Q: The target is a putative Fis-like DNA-binding protein from bacteria, with this sequence: MMENSFMTQIARQMAPLNKCVREALEDYFDNLDGHKVTRLYEMVLKEIEAPLFKAVMKHTKNNQSNAATLLGLSRGTLRKKLKQYKLEINS

The starting design, a minibinder of 67 residues, is: MSKPERVQKIALKYLKEALKKIKDPLKKVAAAISTSLLYLVIVQSDDDDISDEEIADIIEDFVESFL

The predicted pose of the binder on its target:
Amino acid sequence: MMENSFMTQIARQMAPLNKCVREALEDYFDNLDGHKVTRLYEMVLKEIEAPLFKAVMKHTKNNQSNAATLLGLSRGTLRKKLKQYKLEINS
Amino acid sequence: MSKPERVQKIALKYLKEALKKIKDPLKKVAAAISTSLLYLVIVQSDDDDISDEEIADIIEDFVESFL
């Protein structure tokens, strides 16, 4: 199997950042003090989506099609989320 | 040093410093995940000549949004 060397280098360099994610999750679970969490995925997405979409839109110079491709979302889904977070460009 | 290595080192430095200051455990998780995604955005940009100072400015401002 041939590996893409650019993607392999990106993945290798992500490993220390991924460790920080794992440690942060362990800390989160340790601080629940017995409380149950049933919607963690949604809770985390709400905290990150606005700043993430803002940064990606800035990077793509507000090109929604390129931003959707980068994020792996359909253009319709991205447009809905941009409206939800009040990040759409209204002209 | 390659751009991915440069960005990773800077991102990790500022993320770890921010994680010490962030009080909300959920925001710690969000900051870590978002920083990993920002790493991908910067590494994949066309600006291969971006300086370490510019990378640091971008990442520092970003992680501070979670404080």
């Amino acid at each position: 199997m041939m590996e893409n060397s650019f993607m392999t280098q990106i993945a290798r360099q992500m490993a220390p950042l991924n460790k920080c994610v794992r440690e942060a999750l362990e800390d989160y679970f340790d601080n629940l003090d017995g409380h149950k969490v049933t919607r963690l995925y949604e809770m985390v997405l709400k905290e990150i989506e606005a700043p993430l979409f803002k940064a990606v839109m800035k990077h793509t110079k507000n090109n929604q099609s390129n931003a959707a491709t980068l994020l792996g979302l359909s253009r319709g889904t991205l447009r809905k989320k941009l409206k939800q977070y009040k990040l759409e460009i209204n002209s | 040093m390659s751009k991915p290595e440069r960005v990773q080192k800077i991102a990790l430095k500022y993320l770890k410093e921010a994680l010490k200051k962030i009080k909300d455990p959920l925001k710690k998780v969000a900051a870590a995940i978002s920083t990993s995604l920002l790493y991908l955005v910067i590494v994949q940009s066309d600006d291969d000549d971006i300086s370490d100072e510019e990378i640091a400015d971008i990442i520092e401002d970003f992680v501070e949004s979670f404080l």

Where do they meet?

A: The binder's three helices lie against a largely helical, hydrophobic surface. Helix 1 meets target Gln9 through Cys20, helix 2 spans a broad area from Ile10 to His59, and helix 3 touches Pro51. All structures and binding effects here are computed, not measured. Each variant is compared with the template, the best design so far, and every change is in the binder.

Q: What do Lys27Arg, Tyr39Gln and Leu40Met together do to the interaction?

A: They are predicted to loosen it. In helix 2, Tyr39 lies against target Ile10, Gln13, Met14 and Leu17. Gln39 hydrogen-bonds to Gln13 but lets go of Ile10 and Met14. Met40 extends its reach from target Met14 to Ile10 and Gln13, while Arg27 largely gives up target Glu47. Losing the ring may matter, though no change is isolated.

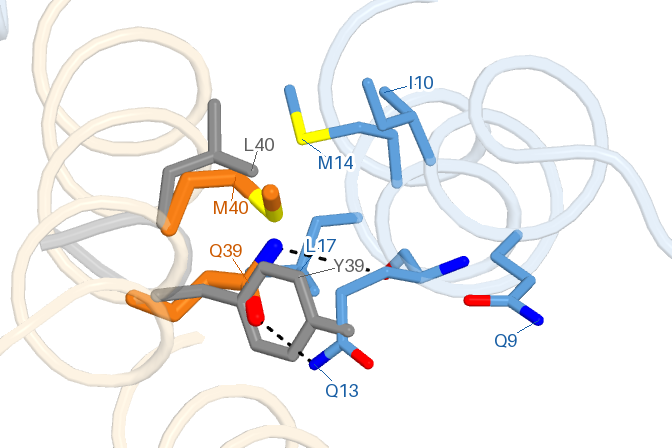
Tyr39Gln and Leu40Met near target Ile10, Gln13, Met14 and Leu17, with old side chains gray, new ones orange and target residues blue. Dashes in these pictures mark polar contacts in a single prediction; the text counts only contacts that most of the models share.

Q: True or false: Gln8Gly would cost the binder some binding.

A: False; predicted binding improves, and this becomes the template. Gln8 in helix 1 hydrogen-bonds to target Gln13, which glycine hardly reaches. However, binder Pro4 and Val43 now meet target Phe6, and binder Leu19 meets Cys20. Removing the side chain may let these nonpolar groups settle closer.

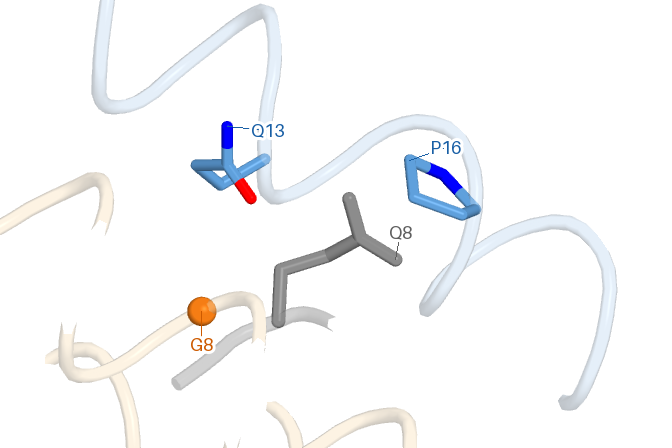
Gln8Gly beside target Gln13 and Pro16.

Q: Does the Tyr39Phe variant bind more tightly or more loosely than the template?

A: Neither; it is expected to bind about as well, so Tyr39 stays. Both rings cover target Ile10, Gln13, Met14 and Leu17, suggesting that the hydroxyl adds little.

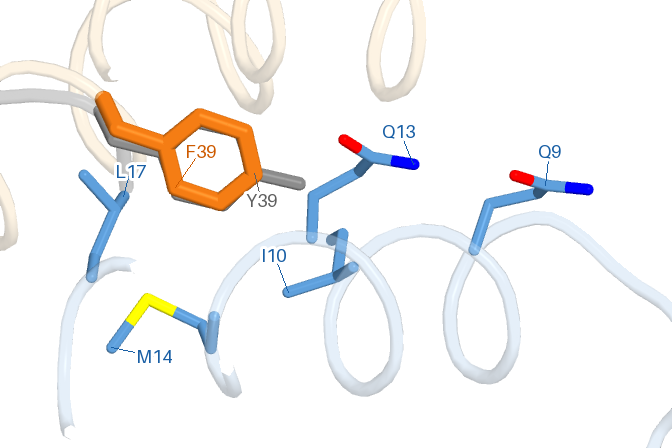
Tyr39Phe among target Ile10, Gln13, Met14 and Leu17.

Q: With Ser34Tyr, Val41Tyr and Ile58Ser, is binding increased, decreased or unchanged?

A: Greatly decreased, in the prediction. Tyr34 keeps target Ile48 and adds Leu52, but binder Leu37 loses its hold on that same leucine. Tyr41 abandons valine's contacts with target Val56 and Leu70, and Ser58 in helix 3 drops His59. Two bulky rings may crowd helix 2, although the serine could share the blame.

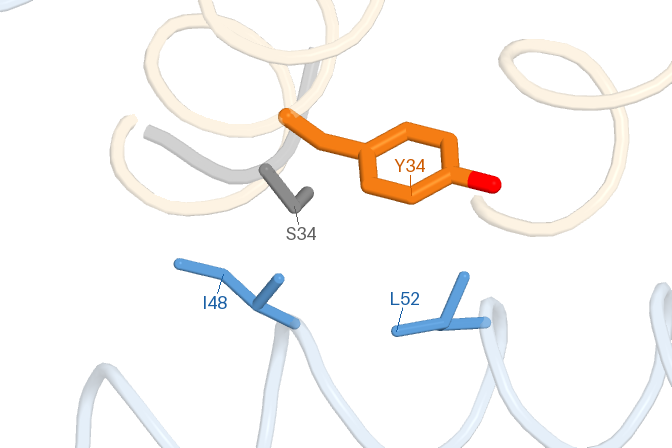
Ser34Tyr next to target Ile48 and Leu52.

Q: What happens to the interaction with Tyr39Trp and Ile42Val?

A: The modelled interaction becomes much looser. Trp39 touches the same four target residues as tyrosine, while the shorter Val42 loses target His59. Helix 1 also slips off target Phe6, Gln9 and part of its Cys20 contact. An oversized ring, the lost histidine contact or both could be responsible.

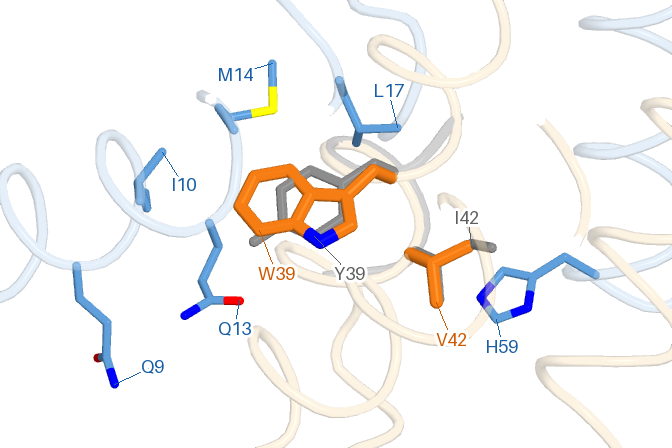
Tyr39Trp and Ile42Val with target Ile10, Gln13, Met14, Leu17 and His59.

Q: True or false: Leu15Gln would sacrifice some binding.

A: True, predicted binding falls. Leu15 in helix 1 rests on target Cys20. Glutamine keeps that contact and hydrogen-bonds to the backbone of target Leu17, but binder Leu19 and Ala32 both lose Cys20. An amide probably disturbs the nonpolar cluster around the cysteine.

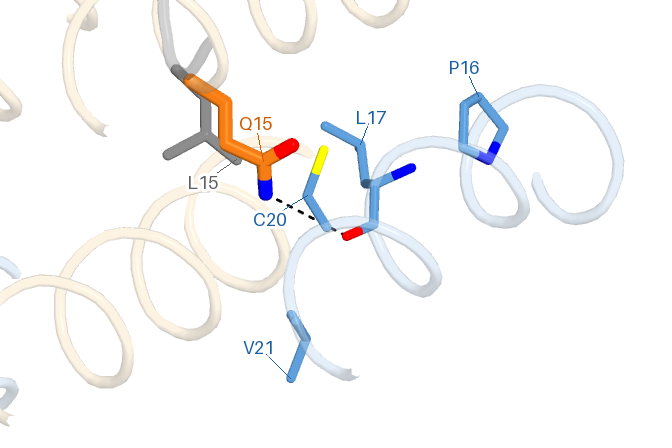
Leu15Gln near target Leu17 and Cys20.

Q: Is binding tighter or looser with Pro4Arg, Ser36Gln and Ser45Thr?

A: Much looser, as computed. Pro4 sits against target Phe6, Gln9 and Ile10; arginine hydrogen-bonds to Gln9 but loses Ile10. Gln36 reaches target Met14, Leu17 and Asn18, which serine only grazes, and hydrogen-bonds to Asn18. In the loop after helix 2, Thr45 lacks serine's hydrogen bond to target His59. The new polar contacts apparently do not make up for the disruption, whichever change causes it.

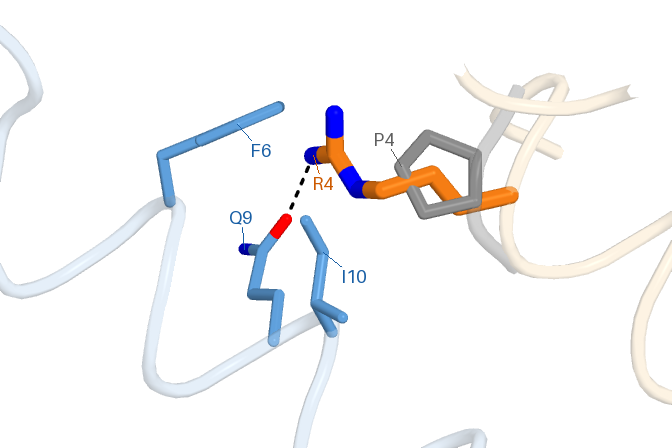
Pro4Arg beside target Phe6, Gln9 and Ile10.

Q: How would you classify the effect of Tyr39Lys on binding?

A: As a large predicted decrease. The model cannot place this variant with confidence, so its contacts are unknown. Plausibly, a flexible, charged chain is a poor substitute for a ring among target Ile10, Met14 and Leu17.

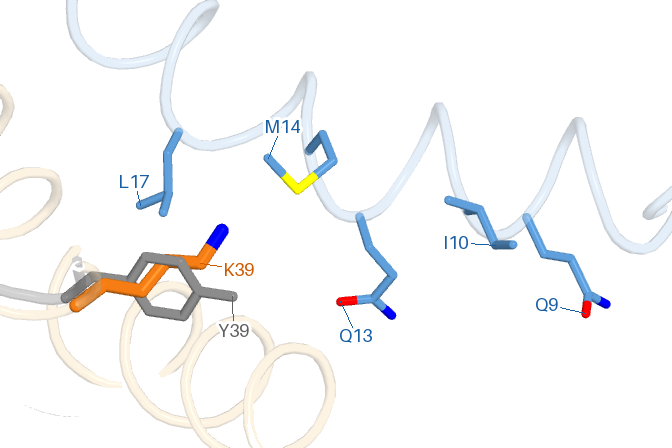
Tyr39Lys with target Ile10, Gln13, Met14 and Leu17.

Q: What do Asp24Ser and Ile58Phe do to the interaction?

A: They tighten it in the model, and both enter the template. Loop position 24 has no lasting target contact as either residue. Phe58 trades isoleucine's contact with target His59 for Ala55 and Lys58. That broader coverage may help, but an indirect effect of the serine cannot be excluded.

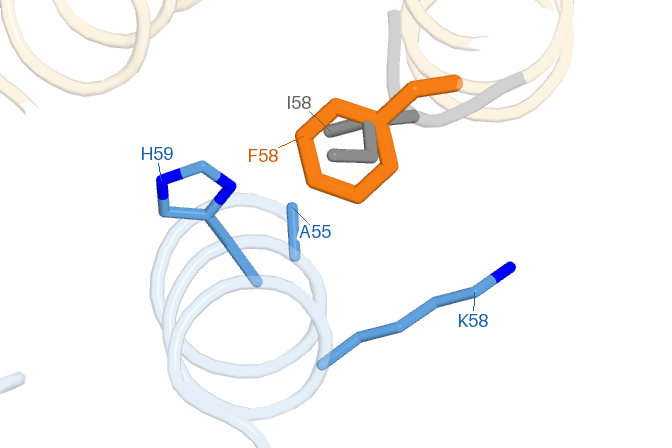
Ile58Phe near target Ala55, Lys58 and His59.

Q: True or false: Leu38Phe would weaken binding.

A: True, according to the prediction. Leu38 in helix 2 only brushes target Ala55. Phe38 presses against it, but binder Phe58 loses it, so the two rings may be competing for one small surface.

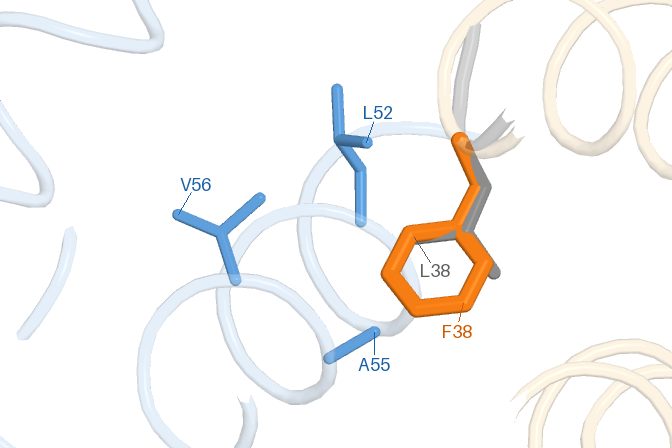
Leu38Phe beside target Leu52, Ala55 and Val56.

Q: Does the variant with Leu26Glu and Phe58Asp hold the target more tightly or more loosely?

A: Far more loosely, by prediction. Leu26, near the start of helix 2, nestles among target Tyr28, Met43, Val44 and Glu47; glutamate keeps only the first two. Asp58 forms a salt bridge with target Lys58 but leaves Ala55. Both changes swap nonpolar packing for charge, and the salt bridge seems insufficient to compensate.

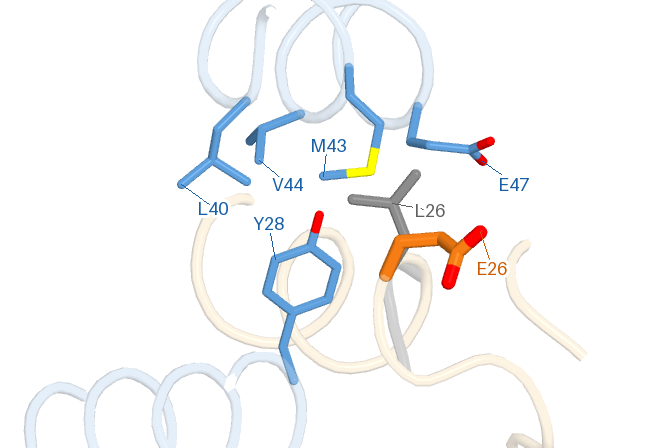
Leu26Glu among target Tyr28, Met43, Val44 and Glu47.

Q: Is binding increased, decreased or unchanged by Phe58Val?

A: Predicted binding is decreased. Phenylalanine's contacts with target Ala55 and Lys58 vanish, and valine makes no stable replacement. It is hydrophobic but probably too short to bridge the gap.

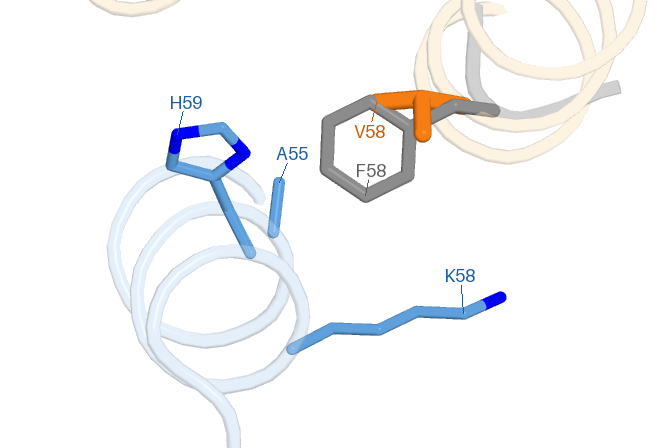
Phe58Val facing target Ala55, Lys58 and His59.

Q: What does Leu12Gln do to the interaction?

A: Nothing notable; the modelled interaction holds, and the template keeps leucine. Leu12 in helix 1 touches target Pro16 and Leu17. Glutamine retains Pro16 and exchanges Leu17 for a hydrogen bond to Gln13, apparently an even trade.

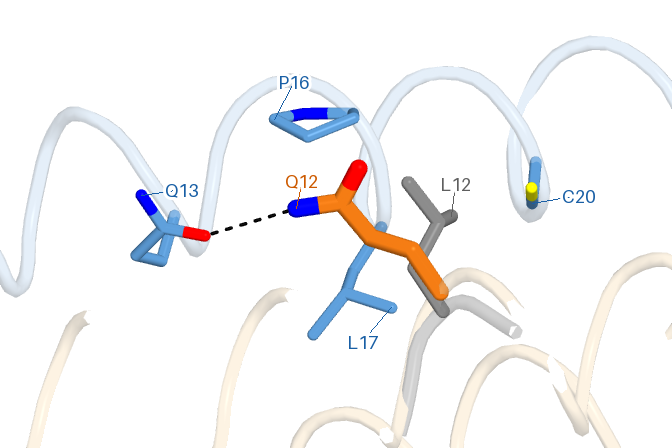
Leu12Gln near target Gln13, Pro16 and Leu17.

Q: True or false: Lys28Met with Val41Ala would give up some binding.

A: True, and the predicted loss is large. Position 28 barely meets the target as either residue. Val41 fits against target Val56, His59 and Leu70, whereas alanine only skims Leu70. That lost packing is the likelier cause, though it is not tested alone.

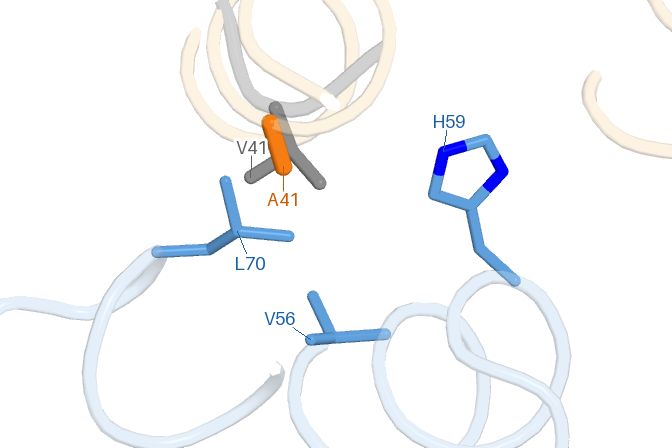
Val41Ala with target Val56, His59 and Leu70.

Q: Do Tyr39Phe, Phe58Ile and Phe62Leu make binding tighter or looser?

A: Much tighter in the prediction, and this becomes the template. Phe39 and Leu62 keep their predecessors' contacts, the latter with target Pro51 and Ala55. Ile58 holds target Ala55 and Lys58 and adds His59. Binder Leu38 now packs against Ala55 and Ile42 against His59, while binder Glu54 forms a salt bridge with target Lys61. Since Tyr39Phe alone makes little difference, the slimmer pair in helix 3 may allow a closer fit, but neither change can be credited separately.

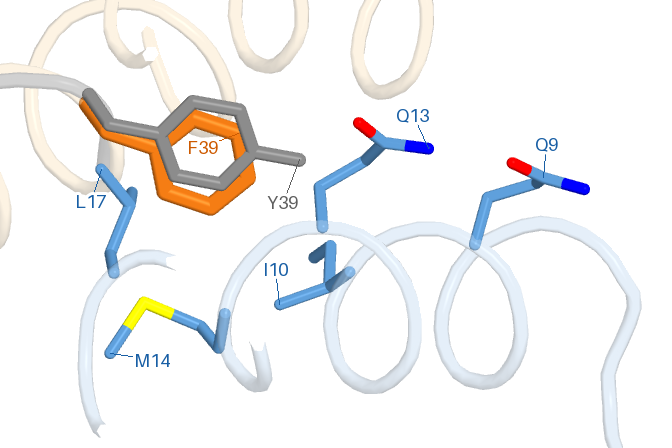
Tyr39Phe against target Ile10, Gln13, Met14 and Leu17.

Q: How would you classify the effect of Leu26Phe, Lys27Asn and Ala30Glu?

A: Computed binding is sharply decreased. Phe26 keeps leucine's contacts and adds target Val44, though binder Val29 loses it. Asn27 drops lysine's contact with target Glu47, and Glu30 puts a negative charge beside that glutamate, where alanine sits in the template. Repulsion is a plausible contributor, but the three effects are entangled.

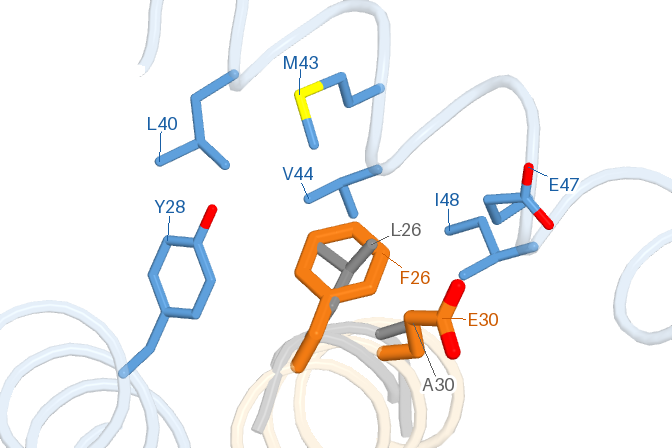
Leu26Phe and Ala30Glu near target Tyr28, Met43, Val44, Glu47 and Ile48.

Q: What does Phe39Tyr do to the interaction?

A: The predicted interaction is about the same, so Phe39 stays. Tyrosine covers the same four target residues and adds a hydrogen bond to the Ile10 backbone. Again, the ring seems to matter more than the hydroxyl.

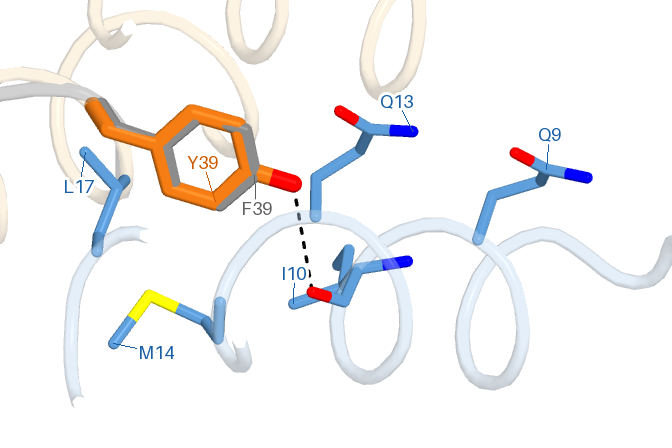
Phe39Tyr among target Ile10, Gln13, Met14 and Leu17.

Q: True or false: Leu38Asp would cost binding.

A: True; predicted binding drops steeply. Leu38 lies against target Ala55, which aspartate scarcely touches. Binder Ser34 also loses target Ile48, Val41 loses Leu70, and the salt bridge to target Lys61 breaks. A short, charged side chain in this nonpolar region probably unsettles its neighbors.

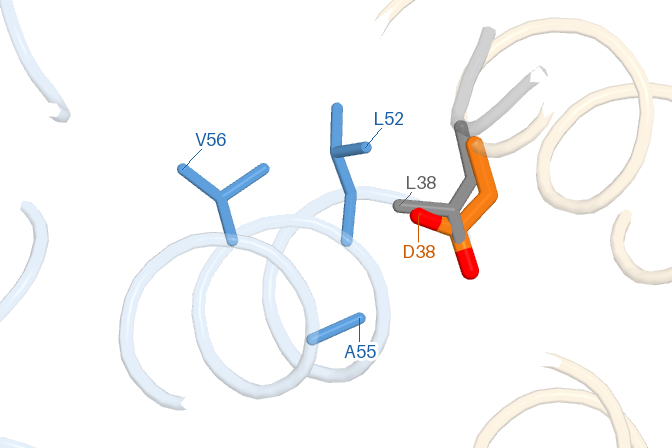
Leu38Asp beside target Leu52, Ala55 and Val56.

Q: Which design comes out best overall?

A: The one carrying Gln8Gly, Asp24Ser, Tyr39Phe and Phe62Leu, with position 58 back at isoleucine. Its interface is confidently modelled, and it is predicted to bind far better than the starting design.

Its sequence is: MSKPERVGKIALKYLKEALKKIKSPLKKVAAAISTSLLFLVIVQSDDDDISDEEIADIIEDLVESFL

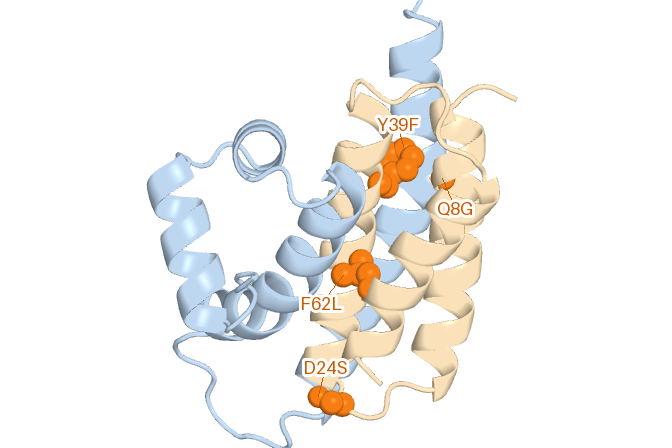
The final complex, with the target pale blue, the binder pale orange and side chains that differ from the start as orange spheres.

Q: What does this target want from a binder?

A: The predictions favor closely fitted nonpolar side chains, chiefly along helix 2. Binder position 39 wants phenylalanine or tyrosine over target Ile10, Met14 and Leu17. Leucine suits position 15, by target Cys20, and position 38, by Ala55. The combined variants also support Leu26 by target Tyr28 and Met43, Val41 by Val56 and Leu70, and Ile42 by His59. In helix 3, the best pairing is Ile58 with Leu62, covering target Pro51 through His59. In helix 1, glycine beats glutamine at position 8, while position 12 tolerates glutamine.

The predictions disfavor charge at binder positions 38 and 39, extra bulk at 38 and a short side chain at 58. Less certainly, they argue against resizing Val41 or placing an acid near target Glu47. Added hydrogen bonds and salt bridges generally bring no predicted gain when they come at the expense of nonpolar packing.